The target is a WYL domain-containing protein from Lahexavirus: MAYTVLDYTNYKGDRKKRAVIPLKVRFESNNEYHGASWILEAYDVNKRRVRSFDIKQIHNPEVLENIDFTK

The starting binder is an antibody Fv: VH: EVQLVESGGGLVQPGGSLRLSCAASGFTFSDYSMHWVRQAPGKGLEWVASILPKKGRTYYADSVKGRFTISADTSKNTAYLQMNSLRAEDTAVYYCARDGDPGYIDDNYLGYWGQGTLVTVSS VL: DIQMTQSPSSLSASVGDRVTITCRASQSVYYRLAWYQQKPGKAPKLLIYSADILQSGVPSRFSGSRSGTDFTLTISSLQPEDFATYYCQQYLNVPRTFGQGTKVEIK

Structure prediction before any mutation:
């Protein structure tokens, strides 16, 4: 299974590499943790569920440049 | 063990003010969003306000904007709801609640609830 | 604002029955949907989050599912302690909104 590795800091300040399958990008305007931000929805391989990632907290955003979010 | 204890409810006249407190223990208070949810007698649940103490970011339901202020004192592990210009329709049990898992932006469901405190607004 | 329409408003069922409660969002909430149980005189208790994930300590007879904007809470074999009012809630957007509630009564 092909996956993308995100270098991501969560809101608790934990910086970890996360294996994900990117699904879509959406805007979320009202969240207590990030306020208004662009969000990556991705299947987290280790958690085995879709999770939300604040794109501002992805340290290696270039890994997303060639992802087709239309499928 | 997570505990949330509301206090400060009571009887108040229309146009009056009241301050509710939510004393929290068993978790790192500043890391979690805190919410107030109310329930009028015989009615359903209505979300009122939220705060992330670490950032001071707040949100309000339209029904309370301009009248209610949510705040937090991290040194006391306590969230507050200052209620001004109270109306009869504000009569409800007020619950405080904490979100589910800290630091996960998609885990902001209401994982833990206090016992509630009754606010009665009556002439 | 995202409206949550819950049905039925009440139901009566016997111990052992399969009970289904539905909740429809007026627009997509993705998986950001929770179910709560509230017994008379008590605070709500979280049952299910992310549409279908069971909260720790909740009996396995409870389950959740999603089809688009339609969400279902199922109790596979109703027990006497399940007499309660059930609420769905979206937590995608502010304001956080609840369904109107479903009161489950034991025959």
């Amino acid at each position: 299974m092909a996956y993308t590795v995100l270098d991501y800091t969560n809101y608790k300040g934990d910086r970890k590499k996360r294996a994900v399958i990117p699904l879509k990008v959406r805007f979320e305007s009202n969240n207590e943790y990030h306020g208004a931000s662009w969000i990556l929805e991705a299947y987290d391989v280790n958690k085995r569920r879709v999770r939300s990632f604040d794109i501002k907290q992805i340290h290696n955003p270039e890994v997303l440049e060639n992802i087709d979010f239309t499928k | 063990e997570v505990q949330l204890v509301e206090s400060g409810g009571g009887l108040v006249q229309p146009g009056g003010s009241l301050r509710l407190s939510c004393a929290a223990s068993g978790f790192t208070f500043s890391d979690y969003s805190m919410h107030w949810v109310r329930q009028a007698p015989g009615k359903g649940l209505e979300w009122v306000a939220s705060i992330l103490p670490k950032k001071g970011r707040t949100y309000y339901a339209d029904s309370v904007k301009g009248r209610f202020t949510i705040s937090a004192d991290t040194s006391k592990n306590t969230a507050y709801l200052q209620m001004n210009s109270l109306r009869a329709e504000d009569t409800a049990v007020y619950y405080c609640a904490r979100d589910g898992d800290p630091g996960y932006i998609d885990d902001n469901y209401l994982g833990y609830w206090g016992q509630g405190t009754l606010v009665t607004v009556s002439s | 604002d995202i409206q949550m329409t819950q049905s039925p408003s009440s139901l009566s069922a016997s111990v052992g029955d399969r009970v289904t409660i539905t909740c429809r969002a007026s627009q997509s909430v993705y998986y950001r949907l929770a179910w709560y149980q509230q017994k008379p005189g008590k605070a709500p208790k979280l049952l299910i989050y992310s549409a279908d994930i069971l909260q720790s300590g909740v009996p396995s007879r409870f389950s959740g599912s999603r089809s688009g904007t339609d969400f279902t809470l199922t109790i596979s074999s109703l027990q006497p302690e399940d007499f309660a009012t059930y609420y769905c809630q979206q937590y995608l957007n502010v304001p956080r909104t609840f369904g109107q509630g479903t009161k489950v009564e034991i025959k």

Residues are numbered sequentially along each chain, not by an antibody convention. All structures and effects on binding are computed rather than measured.

The site combines several target strands with a loop carrying Glu32 and Tyr33. All three heavy-chain CDRs gather around this loop, and light-chain Arg96 forms a salt bridge with target Glu32. CDR-H3 also lies across the strands, where its aspartates pair with target Arg49 and Arg51.

## Design 1

What happens on changing heavy-chain serine 50 to aspartate, in CDR-H2?

The result is a predicted loss against the starting design, which remains the reference. Serine hydrogen-bonds to target Glu32, whereas aspartate finds no stable partner and the binder shifts. Repulsion between the two carboxylates is the likely cause.

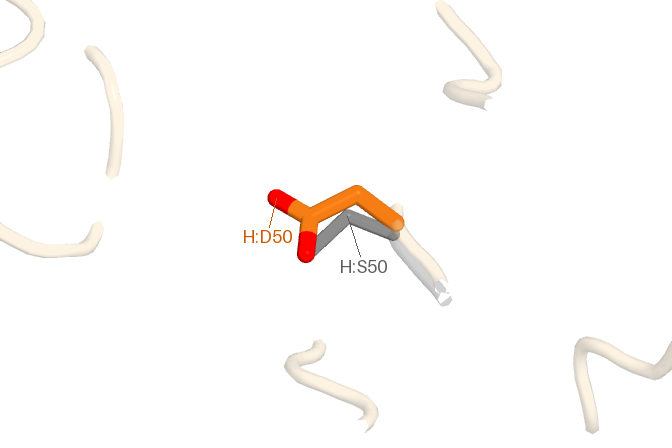
Heavy-chain serine 50 to aspartate, with the old binder laid onto the new pose: old side chains are gray, new ones orange and target residues blue, though none is near enough to appear here. Only one of the repeated predictions is pictured each time, with dashes for its possible hydrogen bonds; the text counts only contacts that most of the models share.

## Design 2

How does heavy-chain aspartate 99 to phenylalanine, in CDR-H3, fare?

It brings a predicted loss. Phenylalanine rests against target Glu32 and Tyr33 but cannot make aspartate's hydrogen bond to Tyr33. That bond appears to be worth more than the added bulk.

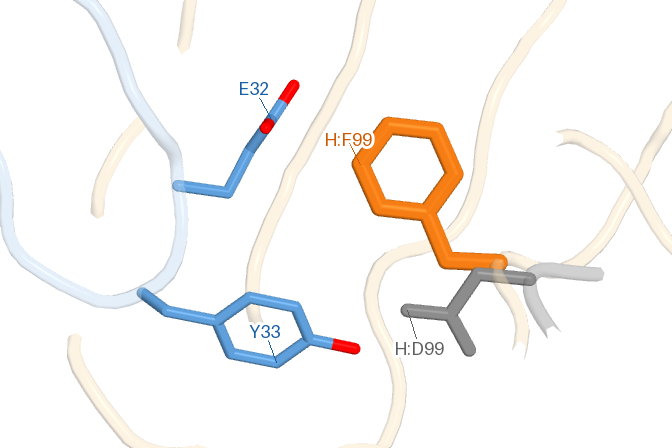
Heavy-chain aspartate 99 to phenylalanine, beside target Glu32 and Tyr33.

## Design 3

What follows from two heavy-chain edits in CDR-H3, proline 102 to threonine and isoleucine 105 to proline?

A predicted gain makes this the new reference. Threonine keeps the contact with target Lys12. The new proline retains most of isoleucine's packing and adds target Tyr11, while neighbouring heavy-chain Tyr104 reaches target Tyr8, Asn10 and Arg18. Proline may hold the loop in a useful shape, though neither edit is tested alone.

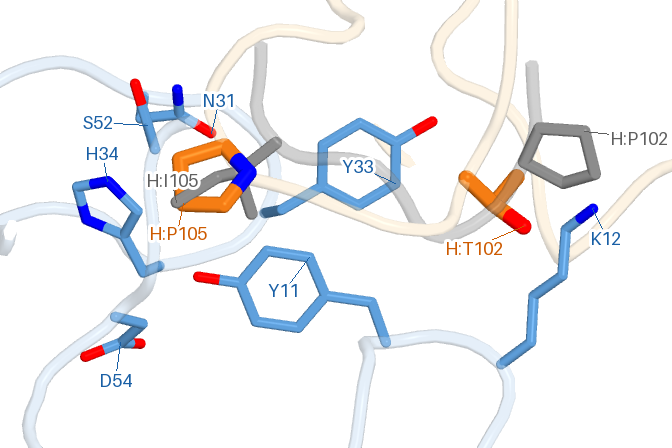
Heavy-chain isoleucine 105 to proline and proline 102 to threonine, among target Tyr11, Lys12, His34 and Ser52.

## Design 4

What comes of heavy-chain aspartate 101 to asparagine and aspartate 106 to tyrosine, with light-chain serine 50 to arginine?

The predicted loss is large, and the binder cannot be placed reliably. In the reference, heavy-chain Asp106 and light-chain Ser50 both engage target Arg49. Removing an acid and adding a positive charge there plausibly turns attraction into repulsion, but each edit's share is unknown.

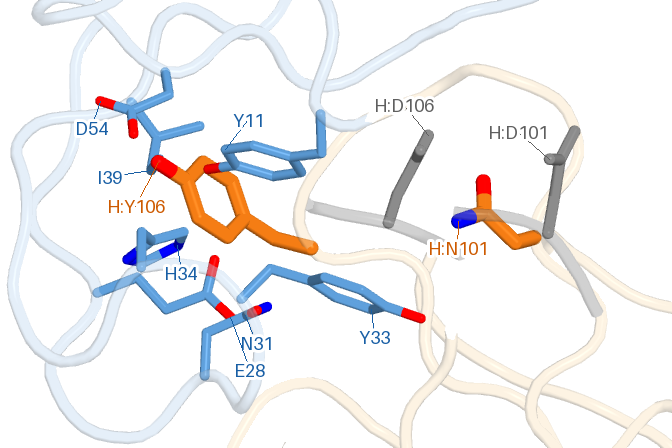
Heavy-chain aspartate 106 to tyrosine and aspartate 101 to asparagine, laid onto the reference pose near target Tyr11, Tyr33 and His34.

## Design 5

What does heavy-chain proline 105 to leucine do?

It gives a predicted loss. Leucine keeps the backbone hydrogen bond to target Asn31 but gives up packing against target Tyr11, Ile39 and Phe53. Its loop neighbours lose contacts too, suggesting that proline supplies a shape that hydrophobicity alone cannot replace.

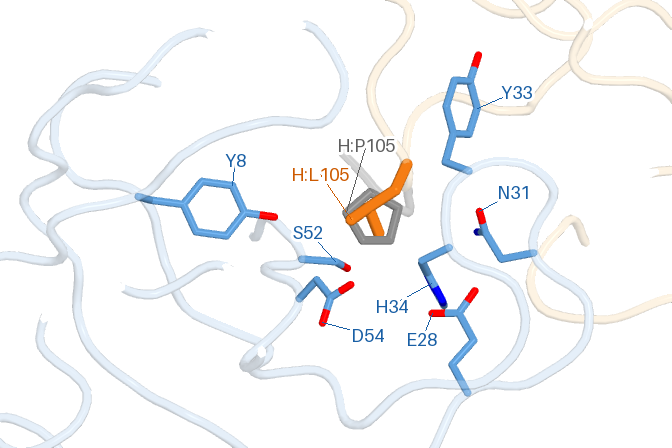
Heavy-chain proline 105 to leucine, near target Asn31, Tyr33, His34 and Ser52.

## Design 6

How do heavy-chain serine 50 to phenylalanine and leucine 52 to isoleucine combine with light-chain tyrosine 30 to phenylalanine?

Together they produce a large predicted loss. The two conservative edits keep their partners, but heavy-chain position 50 loses its hydrogen bond to target Glu32, and heavy-chain Ser33 and Arg57 stop packing against that glutamate. A bulky ring in place of serine may disturb the whole cluster.

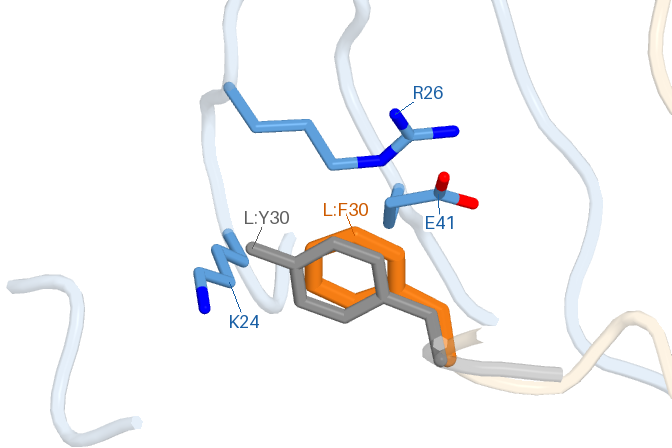
Light-chain tyrosine 30 to phenylalanine, beside target Lys24, Arg26 and Glu41.

## Design 7

What is the effect of heavy-chain proline 105 to tyrosine?

A large predicted loss follows. Proline nestles among target Tyr11, His34, Ile39, Ser52 and Phe53, while tyrosine only grazes Tyr11, and nearby loop contacts also go. The aromatic side chain is probably too big for this space.

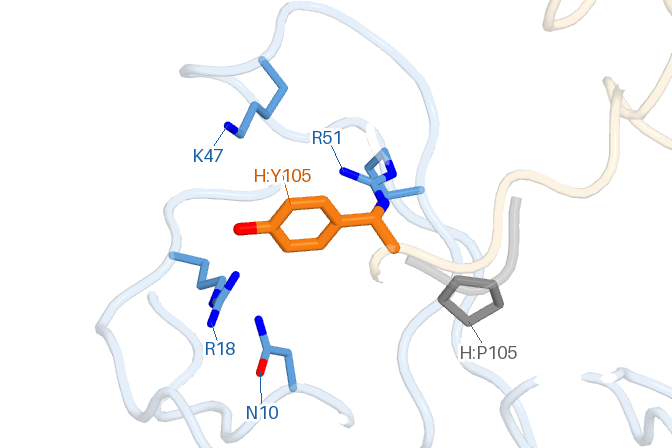
Heavy-chain proline 105 to tyrosine, with the old binder laid onto the new pose near target Asn10, Arg18, Lys47 and Arg51.

## Design 8

What if heavy-chain tyrosine 104 to tryptophan accompanies light-chain serine 50 to glutamate?

The pair gives a large predicted loss. The local contacts hardly explain it: tryptophan keeps tyrosine's packing, though not its hydrogen bond to target Arg18, and glutamate forms a salt bridge with target Arg49. The cost may lie next door, where heavy-chain Pro105 loses target Ile39 and Ser52.

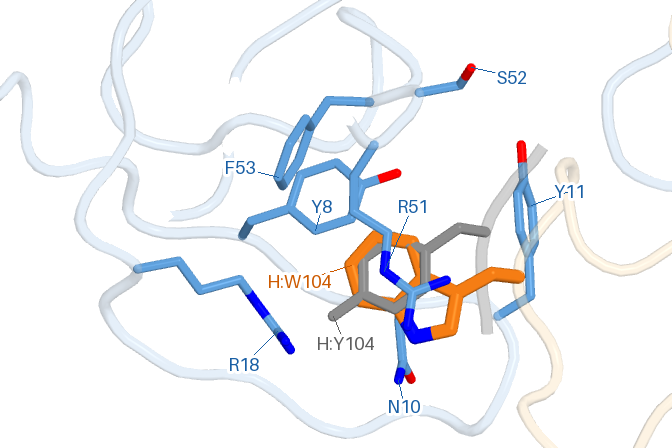
Heavy-chain tyrosine 104 to tryptophan, among target Tyr8, Asn10, Arg18, Arg51 and Phe53.

## Design 9

How does the binder respond to heavy-chain tyrosine 59 to lysine, in CDR-H2?

It shows a predicted loss. Tyrosine lies along target Asn30, Asn31 and Glu32 and hydrogen-bonds to the Asn31 backbone. Lysine offers only a hydrogen bond to target Asn30, so a broad ring seems to cover this stretch better than a flexible chain.

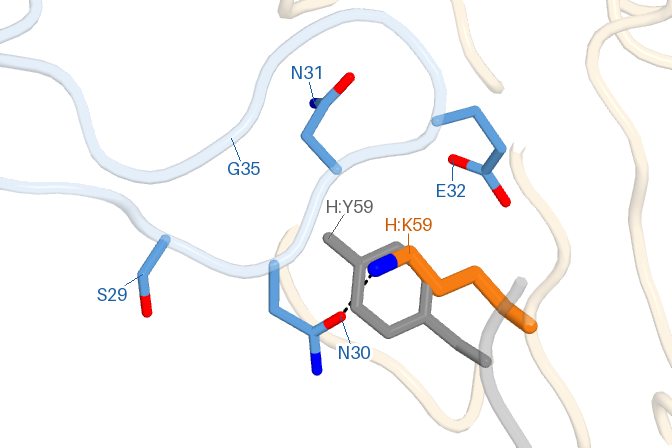
Heavy-chain tyrosine 59 to lysine, beside target Asn30, Asn31 and Glu32.

## Design 10

What results from heavy-chain threonine 102 to asparagine and proline 105 to threonine, plus light-chain tyrosine 49 to glutamate in the framework?

This is a large predicted loss. Glutamate gains a salt bridge to target Arg49, but heavy-chain Thr105 keeps only target His34 of proline's packing partners, while bonding to the target Ser52 backbone. Contacts around target Glu32 also thin out. Losing proline is a plausible cause, given designs 5 and 7.

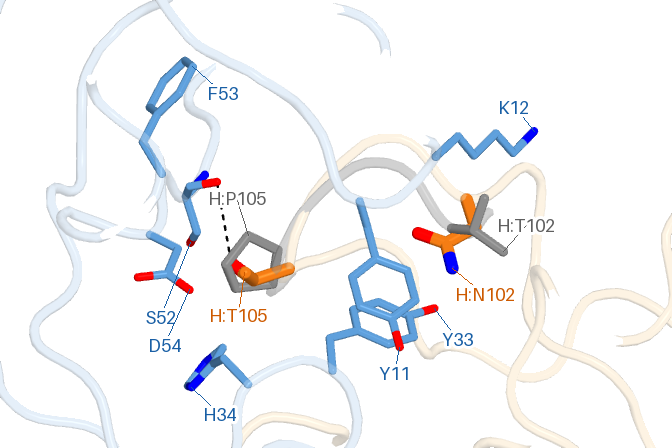
Heavy-chain proline 105 to threonine and threonine 102 to asparagine, near target Lys12, His34 and Ser52.

## Design 11

Where does heavy-chain arginine 57 to lysine lead, together with light-chain tyrosine 30 to methionine and arginine 96 to tyrosine?

It leads to a large predicted loss, with no dependable model of the complex. In the reference, heavy-chain Arg57 hydrogen-bonds to the backbone of target Glu32 and Tyr33, and light-chain Arg96 balances the glutamate's charge. Replacing both may release that loop, although the edits cannot be judged separately.

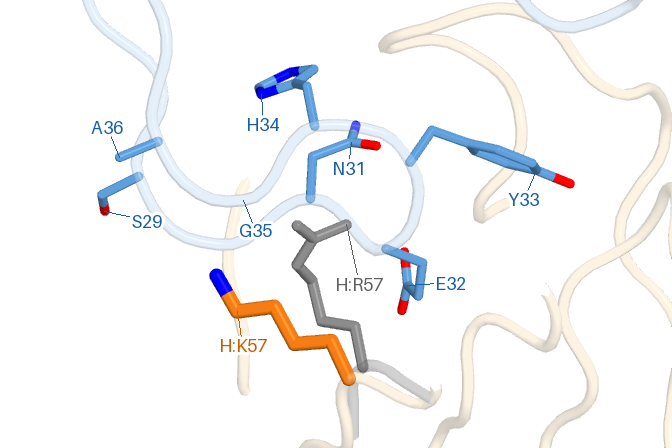
Heavy-chain arginine 57 to lysine, laid onto the reference pose beside target Glu32, Tyr33, His34 and Gly35.

## Design 12

What about light-chain tyrosine 30 to lysine and valine 94 to glutamate, in CDR-L1 and CDR-L3?

The design suffers a large predicted loss, and its placement is uncertain. The original tyrosine touches target Lys24, and the valine touches target Asn30. The new lysine may be repelled by target Lys24 and Arg26, but the glutamate could also contribute.

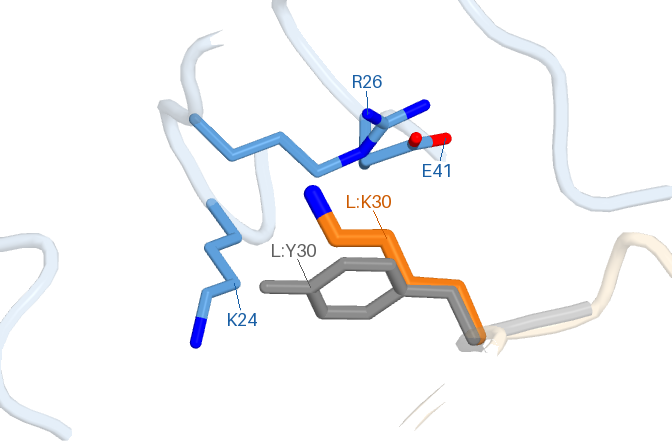
Light-chain tyrosine 30 to lysine, laid onto the reference pose near target Lys24, Arg26 and Glu41.

## Design 13

What does heavy-chain threonine 102 to glycine bring?

It brings a predicted gain and becomes the reference. Threonine packs against target Lys12, which glycine only brushes. However, heavy-chain Tyr32 now packs against and hydrogen-bonds to that lysine, and heavy-chain Lys54 bonds to the target Tyr11 backbone. Removing the side chain may let the neighbouring loops approach.

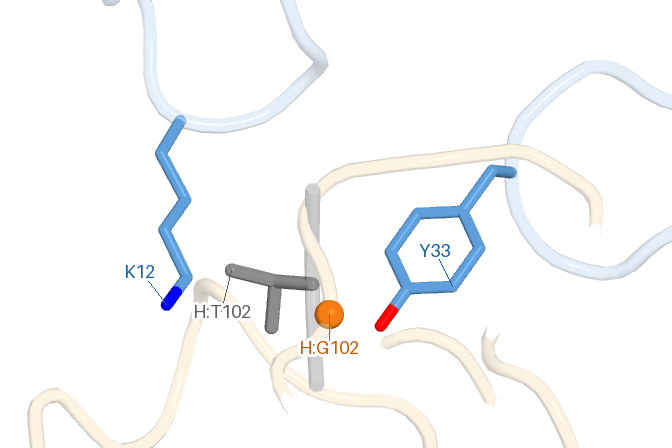
Heavy-chain threonine 102 to glycine, beside target Lys12 and Tyr33.

## Design 14

How do heavy-chain glycine 102 to serine and asparagine 108 to arginine fare together?

They yield a large predicted loss, so the reference stands. Serine makes little contact, and arginine trades asparagine's hydrogen bond to target Glu32 for packing against target Tyr33. Other CDR-H3 contacts with target Lys12 and Ile39 disappear, suggesting that one or both larger residues displace the loop.

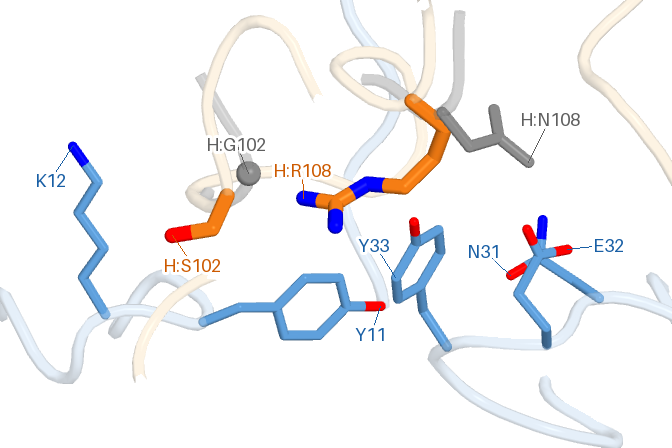
Heavy-chain asparagine 108 to arginine and glycine 102 to serine, near target Lys12, Glu32 and Tyr33.

## Design 15

What happens with light-chain tyrosine 30 to tryptophan, serine 50 to methionine and asparagine 93 to aspartate?

The outcome is a predicted gain, and all three edits are kept. Where tyrosine touches target Lys24 and Arg26, tryptophan spreads over Leu23, Lys24, Glu41 and Val50 and hydrogen-bonds to Glu41. Methionine exchanges serine's bond to target Arg49 for packing against target Val50. Aspartate adds a hydrogen bond to target Asn30, and light-chain Arg32 gains a salt bridge to target Glu41. Wider coverage of the strands probably helps, but no single edit can take the credit.

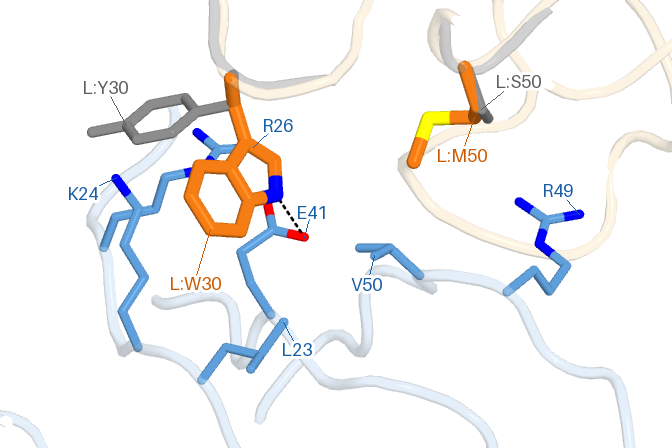
Light-chain tyrosine 30 to tryptophan and serine 50 to methionine, among target Leu23, Lys24, Glu41, Arg49 and Val50.

## What the predictions favor

Design 15 is the best overall, a large predicted gain over the start: VH: EVQLVESGGGLVQPGGSLRLSCAASGFTFSDYSMHWVRQAPGKGLEWVASILPKKGRTYYADSVKGRFTISADTSKNTAYLQMNSLRAEDTAVYYCARDGDGGYPDDNYLGYWGQGTLVTVSS VL: DIQMTQSPSSLSASVGDRVTITCRASQSVWYRLAWYQQKPGKAPKLLIYMADILQSGVPSRFSGSRSGTDFTLTISSLQPEDFATYYCQQYLDVPRTFGQGTKVEIK

It carries heavy-chain Gly102 and Pro105 with light-chain Trp30, Met50 and Asp93.

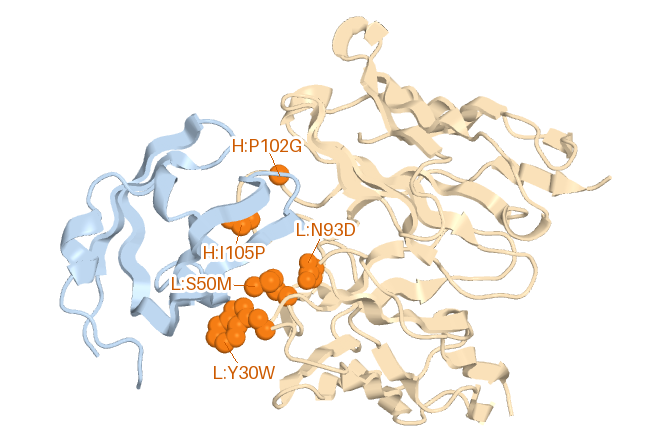
The final complex, with the target pale blue, the binder pale orange and side chains that differ from the start as orange spheres.

Around target Glu32 and Tyr33, the predictions favor well-fitted hydrogen-bonding side chains: small, neutral Ser50, acidic Asp99 and aromatic Tyr59 on the heavy chain. Combined edits also suggest keeping heavy-chain Arg57 and Asn108 and light-chain Arg96.

In CDR-H3 they favor glycine at heavy-chain 102 and compact, rigid proline at 105, with Tyr104 against the strands and aspartates facing target Arg49 and Arg51. On the light chain they favor, as a set, a broad aromatic at 30, a hydrophobic side chain at 50 and a hydrogen-bond acceptor at 93.

They argue against acid or bulk at heavy-chain 50, larger residues at heavy-chain 105 and, less certainly, new positive charges beside the target's basic residues. A new salt bridge is no assurance of a predicted gain when CDR-H3 packing is lost along the way.